The binder covered a face of a eukaryotic UBC core domain-containing protein formed by β-strands, their neighboring loops and the end of the C-terminal helix. All structures here were computed, and whether an edit helped or hurt binding was likewise a prediction, never checked by measurement.

Target sequence: MACPTSTSAAVLRLQSDLRAIKNSPPEGCSASPSDDSNVFVWSATVLGPDDSAWEGGIFSLRITFGDRYPEKPPKVRFTSDIFHPNVYNDGTLCLDLLQDQWSPCHNICTLLTSIQSLLTDPNCSSPANPEAANIYMKDRVAYNKRVRRLAQKSVEG

Starting design, a 65-residue minibinder: NQEEEIEEYRERREQLRNVLEILKHRIRRYLREGDRRELRRVVRRWRHFKRRYRRAERRLAELLQ

Folding the sequences together gives this model.
Amino acid sequence: MACPTSTSAAVLRLQSDLRAIKNSPPEGCSASPSDDSNVFVWSATVLGPDDSAWEGGIFSLRITFGDRYPEKPPKVRFTSDIFHPNVYNDGTLCLDLLQDQWSPCHNICTLLTSIQSLLTDPNCSSPANPEAANIYMKDRVAYNKRVRRLAQKSVEG
Amino acid sequence: NQEEEIEEYRERREQLRNVLEILKHRIRRYLREGDRRELRRVVRRWRHFKRRYRRAERRLAELLQ
Repeated sequence: MACPTSTSAAVLRLQSDLRAIKNSPPEGCSASPSDDSNVFVWSATVLGPDDSAWEGGIFSLRITFGDRYPEKPPKVRFTSDIFHPNVYNDGTLCLDLLQDQWSPCHNICTLLTSIQSLLTDPNCSSPANPEAANIYMKDRVAYNKRVRRLAQKSVEG
Repeated sequence: NQEEEIEEYRERREQLRNVLEILKHRIRRYLREGDRRELRRVVRRWRHFKRRYRRAERRLAELLQ
């Protein structure tokens, strides 16, 4: 068994993640610890992708890492108002990457890239929000109109 | 209540800080590429959010005194 160290493996990985996101952030994404004294709780922002119904929107997320990171995925919750097939009404993100498809090779950058891609390419097979999934599938014009209103509201704050 | 307002402004400051960081990287990119139209647009947006960030900082300081 390894001797106790002053810095945990999770903290070392989060420090590496911070350097990665600062040096080479995914386009339209930024993230950092909410409080310098607690590196396990991060604030992230994803801008609505250009050429999408989300364009112009500013969407905030809270990302909570556990002490088993990177072996275990973080929890991700949108703190901005969002209407998306894979986001529960309380903002909790339902994404396979954060569950069965997690791998320790992922970091904050790959996570944010996946979230950004999910915004424009939802998985309607087992939706966290059945209403959003139904409208997305059956009336894309209505879905896009609602999402554009949310994007505009997100910047008025 | 004041505790809820403090938390609201902390979250606002965090969001605005993240937005400023995103826009900073865009400014650097457009400078490098010589895209003057997009650079002017992004700088205007950056100034807008910088002002909002400063206001959030001031309000938070008032609430925490």

The binder's first helix lay across the strands, while its second reached toward the target's C-terminus. Each variant was made from the running best, initially the starting design, and compared with it.

Arg12→Gln/Phe49→Trp was predicted to be deleterious. Position 12, in the first helix, only grazed target Gly157 with either side chain. In the second helix, the larger Trp49 kept the contact with target Ile58 and reached target Val155, but binder Gln15 shifted off Ile58 and binder Arg52 lost its hydrogen bond to Gly157. The indole may have crowded its neighbors, though neither edit was tested alone.

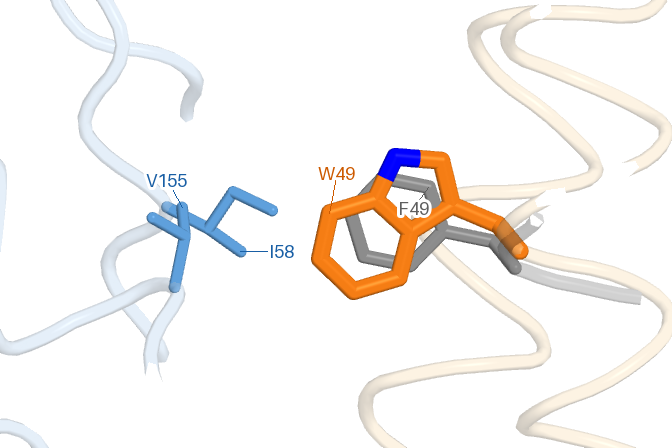
Phe49→Trp beside target Ile58 and Val155, with the old side chain in gray, the new one in orange and target residues in blue. These views use one predicted model apiece and draw its polar contacts as dashes; the text counts only contacts that most of the models share.

Gln15→Pro/Arg52→Leu came out behind in the prediction. Gln15 had rested against target Ile58 and hydrogen-bonded to target Ser60, whereas proline merely brushed Thr45 and Ser60. Leu52 gave up the arginine's hydrogen bonds to the backbone of target Val155 and Gly157. Proline also lacks the amide hydrogen that a helix relies on, so it may have strained the first helix.

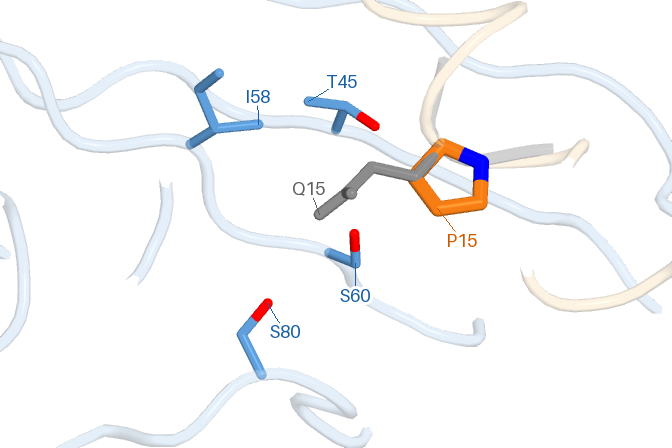
Gln15→Pro with target Thr45, Ile58, Ser60 and Ser80.

For His25→Thr, the predicted effect was negative. The histidine ring had lain against Pro25 in a target loop, which the shorter threonine hardly reached, and binder Glu21 also came away from target Ser30. Proline offers a good surface for a flat ring, and losing that fit probably loosened this end of the helix.

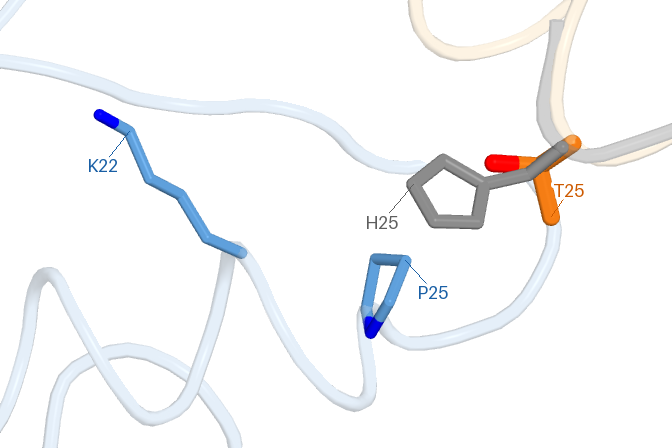
His25→Thr with target Lys22 and Pro25.

Glu14→Leu/Glu21→Thr was predicted to be neutral, and the running best stayed in place. Leu14 covered target Ser34 and Ser43 as the glutamate had, and Thr21 still met target Ser30. Binder Arg45 gained a hydrogen bond to the backbone of target Gly56, while binder Gln15 left Ile58. These serine contacts seemed not to require a negative charge.

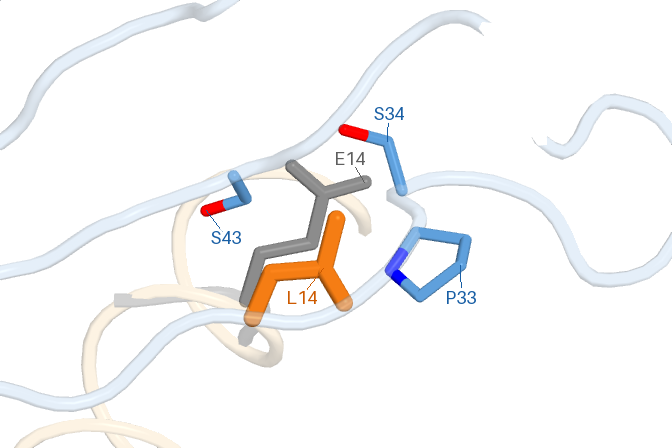
Glu14→Leu with target Pro33, Ser34 and Ser43.

Arg52→His made no appreciable difference to the prediction and was not kept. The arginine's hydrogen bonds to the backbone of target Val155 and Gly157 disappeared, and histidine formed no lasting contact in their place. Bonds to an exposed chain end compete with water, which may explain why they seemed worth so little.

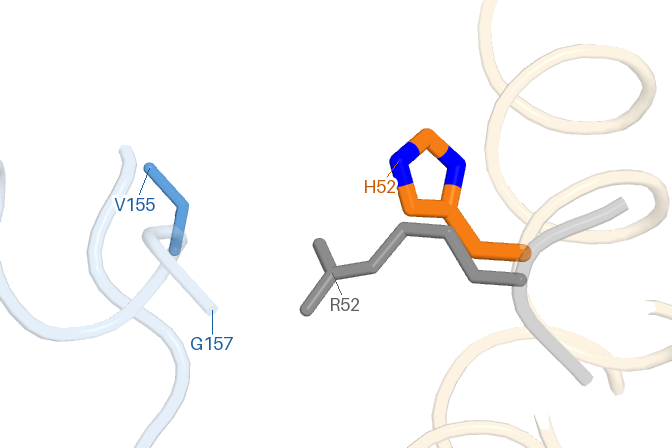
Arg52→His with target Val155 and Gly157.

The calculation was indifferent to Ile22→Val/Arg29→Gln, which was also set aside. Valine, one carbon smaller, occupied the same patch of target Gly28, Cys29, Ser30, Thr45 and Leu47. Gln29 gave up the salt bridge to target Glu27, though binder Arg26 kept its own. Hydrogen bonds rearranged along the helix, with binder Gln15, for example, trading target Ser60 for Thr79.

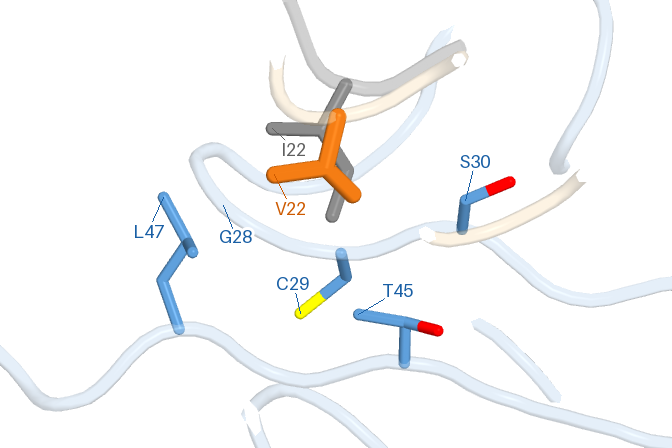
Ile22→Val with target Gly28, Cys29, Ser30, Thr45 and Leu47.

Gln15→Phe/Arg52→Met was strongly disfavored by the calculation. Phe15 still touched target Ile58 but could not hydrogen-bond to Ser60, and Met52 made no persistent contact with the target. Since histidine at 52 had shed the same contacts harmlessly, suspicion fell on the bulky, nonpolar ring at 15, although it was not tested alone.

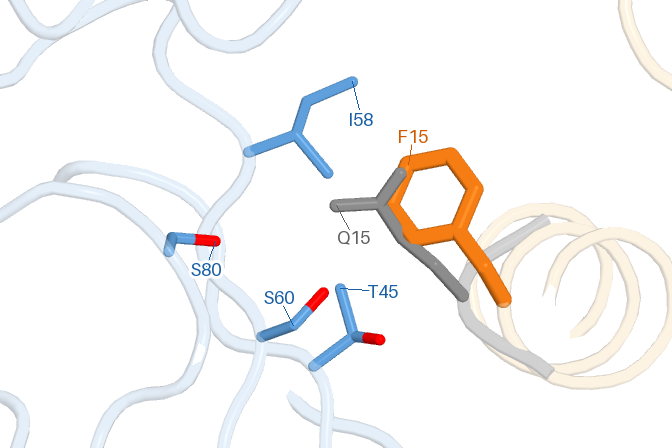
Gln15→Phe with target Thr45, Ile58, Ser60 and Ser80.

Glu33→Asp came out level in the prediction and was not carried forward. This position in the binder's first helix had no regular contact with the target before or after, and the edit preserved its charge.

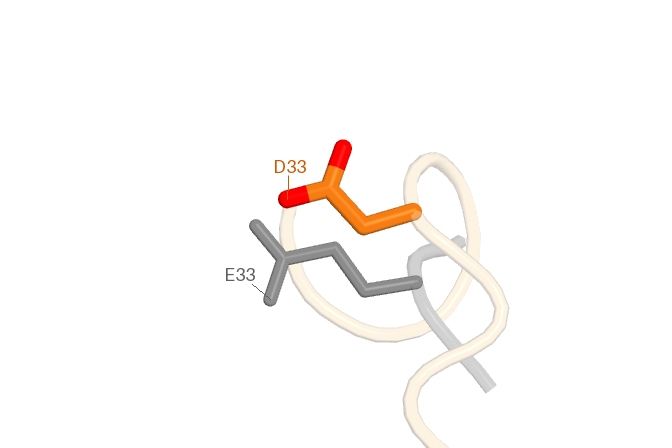
Glu33→Asp, with no target residue close enough to be drawn.

Glu14→Gly was expected to reduce affinity. Without a side chain, position 14 lost its packing against target Ser34 and only skimmed Ser43. Binder Gln15 also left target Ile58, although binder Asn18 gained a hydrogen bond to Ser30. The missing surface and glycine's tendency to destabilize helices were both plausible causes.

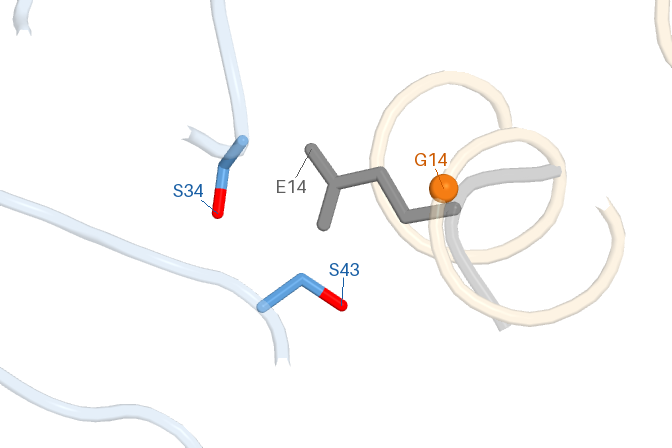
Glu14→Gly with target Ser34 and Ser43.

Glu14→Asp was predicted to be beneficial and became the running best. The shorter side chain stayed against target Ser43 but no longer packed against Ser34, and a salt bridge appeared between binder Glu7 and target Arg62. Aspartate may have let the helix settle in a way that brought this pair together, since its own contacts did not explain the gain.

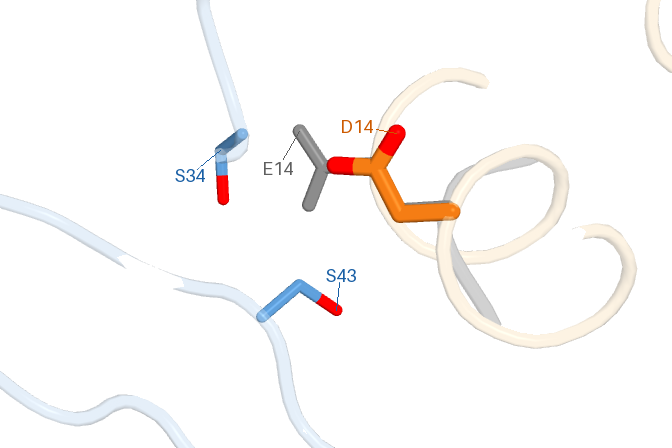
Glu14→Asp with target Ser34 and Ser43.

His25→Phe/Phe49→Tyr was neither favored nor disfavored by the calculation, so the running best stood. Phe25 lost the hydrogen bond that histidine now made to the backbone of target Lys22, but it stayed against Pro25 and added Asn23, consistent with a ring being useful there. Tyr49 met target Ile58 as phenylalanine had, while binder Arg52 lost its bond to Val155.

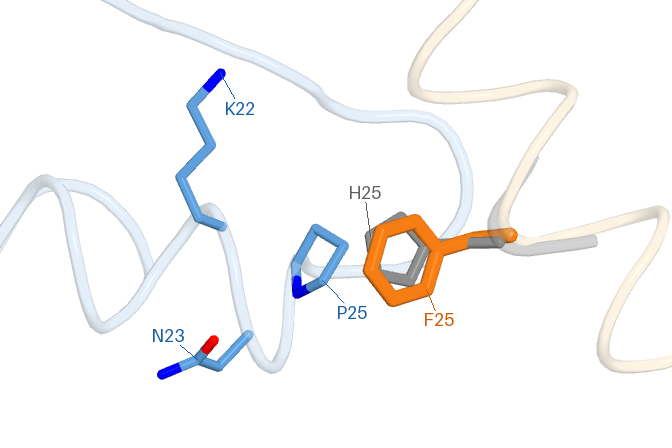
His25→Phe with target Lys22, Asn23 and Pro25.

The predicted effect of Glu21→Lys/Arg52→Leu was negative. Lys21 reversed a charge and made only glancing contact with target Ser30, where glutamate had packed. Leu52 again lacked the hydrogen bonds to the target's C-terminus. Binder Arg12 and Phe49 picked up target Val155, but the Glu7 salt bridge to target Arg62 broke, and binder Asp14 and Asn18 lost contacts with target Ser43. The first helix may have been unseated, though by which edit was unclear.

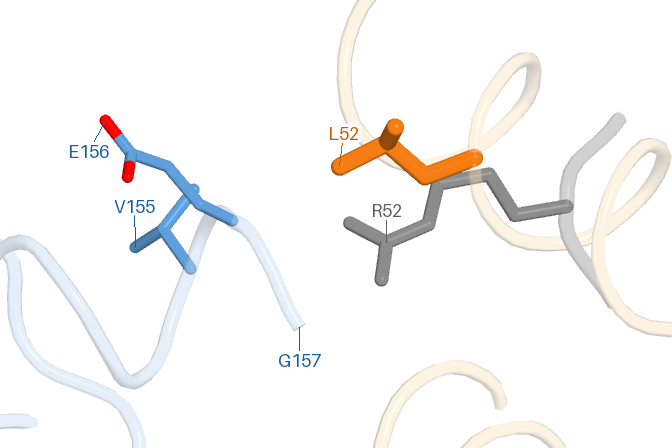
Arg52→Leu with target Val155, Glu156 and Gly157.

Glu11→Asp was predicted to leave affinity about the same and was not adopted. In the running best, Glu11 formed a salt bridge with target Arg62, and aspartate preserved it, while the bridge from binder Glu7 was lost. One acidic partner for that arginine may have been enough.

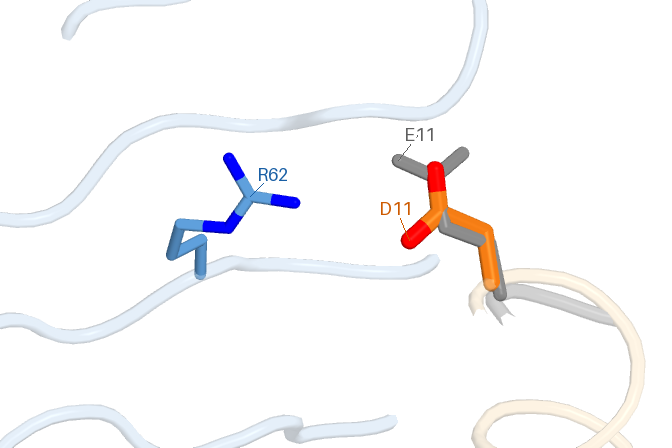
Glu11→Asp with target Arg62.

Gln15→Thr/Phe49→Tyr was expected to enhance affinity, and both edits joined Asp14 in the running best. Thr15 kept the hydrogen bond to target Ser60 while giving up the glutamine's packing against Ile58, which Tyr49 continued to cover. A short side chain has less freedom to lose on forming a hydrogen bond, which may have helped. Tyr49 had also appeared in a neutral variant, but neither edit was isolated, so the gain belonged to the pair.

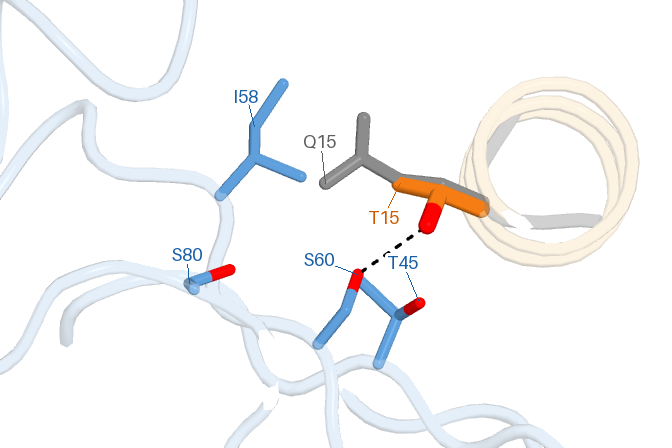
Gln15→Thr with target Thr45, Ile58, Ser60 and Ser80.

Ile22→Phe came out far behind in the prediction. Isoleucine had sat against target Gly28, Cys29, Ser30 and Leu47. With phenylalanine the binder adopted a different pose, in which position 22 had no stable contact with the target. A patch that accommodated isoleucine and valine probably had no room for the ring.

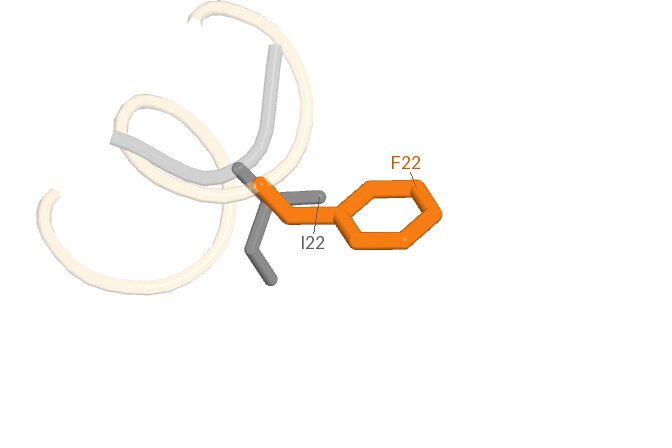
Ile22→Phe, with the old binder laid onto the new pose and no target residue close enough to be drawn.

Arg12→Lys was predicted to be neutral and was left out. Both side chains were long and positively charged, and both only grazed target Gly157, so little changed at this edge of the interface.

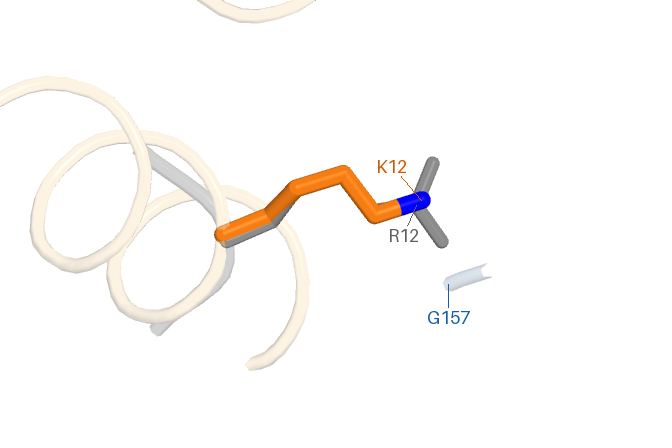
Arg12→Lys with target Gly157.

Ile22→Asn/Arg29→Phe came out roughly even in the prediction and did not replace the running best. Polar Asn22 lost the isoleucine's contacts around target Leu47, Phe29 lost the salt bridge to target Glu27, and the binder moved to another pose. The contacts did not explain the even result, which concerned a different arrangement and was no evidence that the original site tolerated these edits.

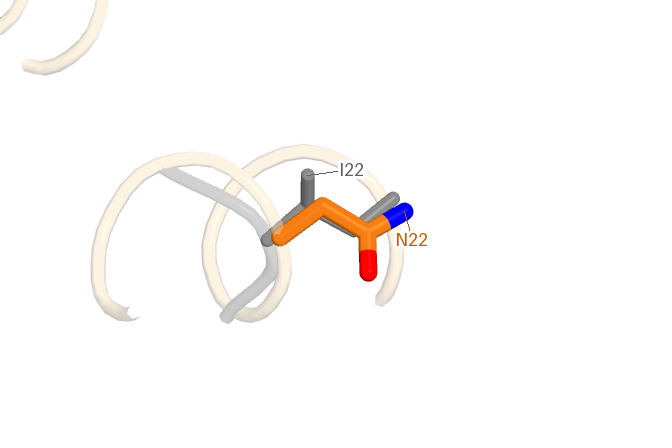
Ile22→Asn, with the old binder laid onto the new pose and no target residue close enough to be drawn.

Asp14→Trp/Arg17→Leu was disfavored by the calculation. In the running best, Asp14 hydrogen-bonded to target Ser34 and lay against Ser34 and Ser43. Tryptophan kept that packing but bonded to the Ser34 backbone instead. Leu17 lost the arginine's hydrogen bond to the backbone of target Pro33, and the salt bridge from binder Glu7 to target Arg62 broke. Either the bulk at 14 or the missing arginine could have been responsible.

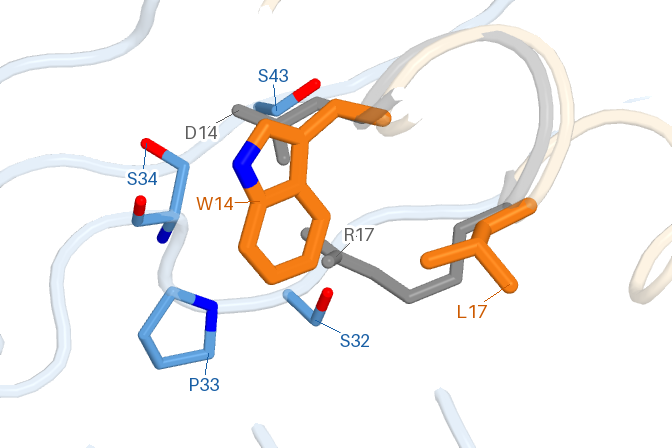
Asp14→Trp/Arg17→Leu with target Ser32, Pro33, Ser34 and Ser43.

The best design overall carried Glu14→Asp/Gln15→Thr/Phe49→Tyr. It came out far ahead of the starting design in the prediction, and its interface was modelled with confidence.

Final design: NQEEEIEEYRERRDTLRNVLEILKHRIRRYLREGDRRELRRVVRRWRHYKRRYRRAERRLAELLQ

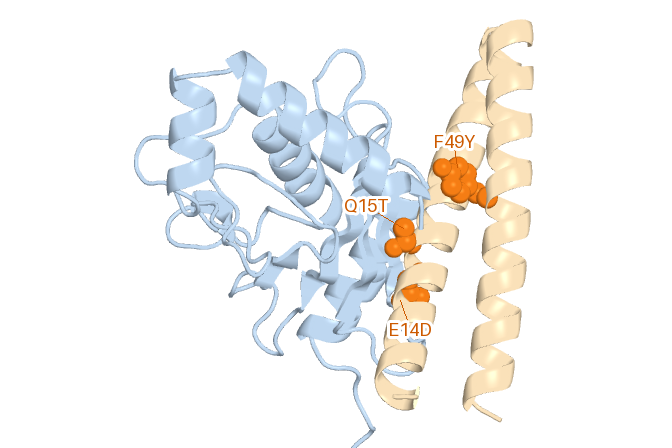
The whole final complex, with the target in pale blue, the binder in pale orange and the side chains that differ from the start as orange spheres.

For this target, the predictions favored a helix laid across the strands, with short polar side chains facing the serines: Asp14 at target Ser34 and Ser43, and Thr15, introduced with Tyr49, at target Ser60. Binder Asn18 hydrogen-bonded to target Ser43 and Thr45, and binder Val19 shared target Ile58 with Tyr49, though positions 18 and 19 were never varied. The modelled pose was retained with a compact aliphatic residue at 22, near target Leu47, and a ring at 25 suited target Pro25. Complementary charges flanked this center, with binder Glu7 and Glu11 at target Arg62 and binder Arg26 and Arg29 at target Glu27.

The calculation argued against glycine at binder position 14, threonine at 25 and especially phenylalanine at 22. Proline or phenylalanine at 15, tryptophan at 14 or 49, leucine at 17, lysine at 21, and leucine or methionine at 52 appeared only in disfavored pairs, so they warranted caution without individual blame. Conservative edits at 11, 12 and 33, and histidine at 52, left predicted affinity essentially unchanged.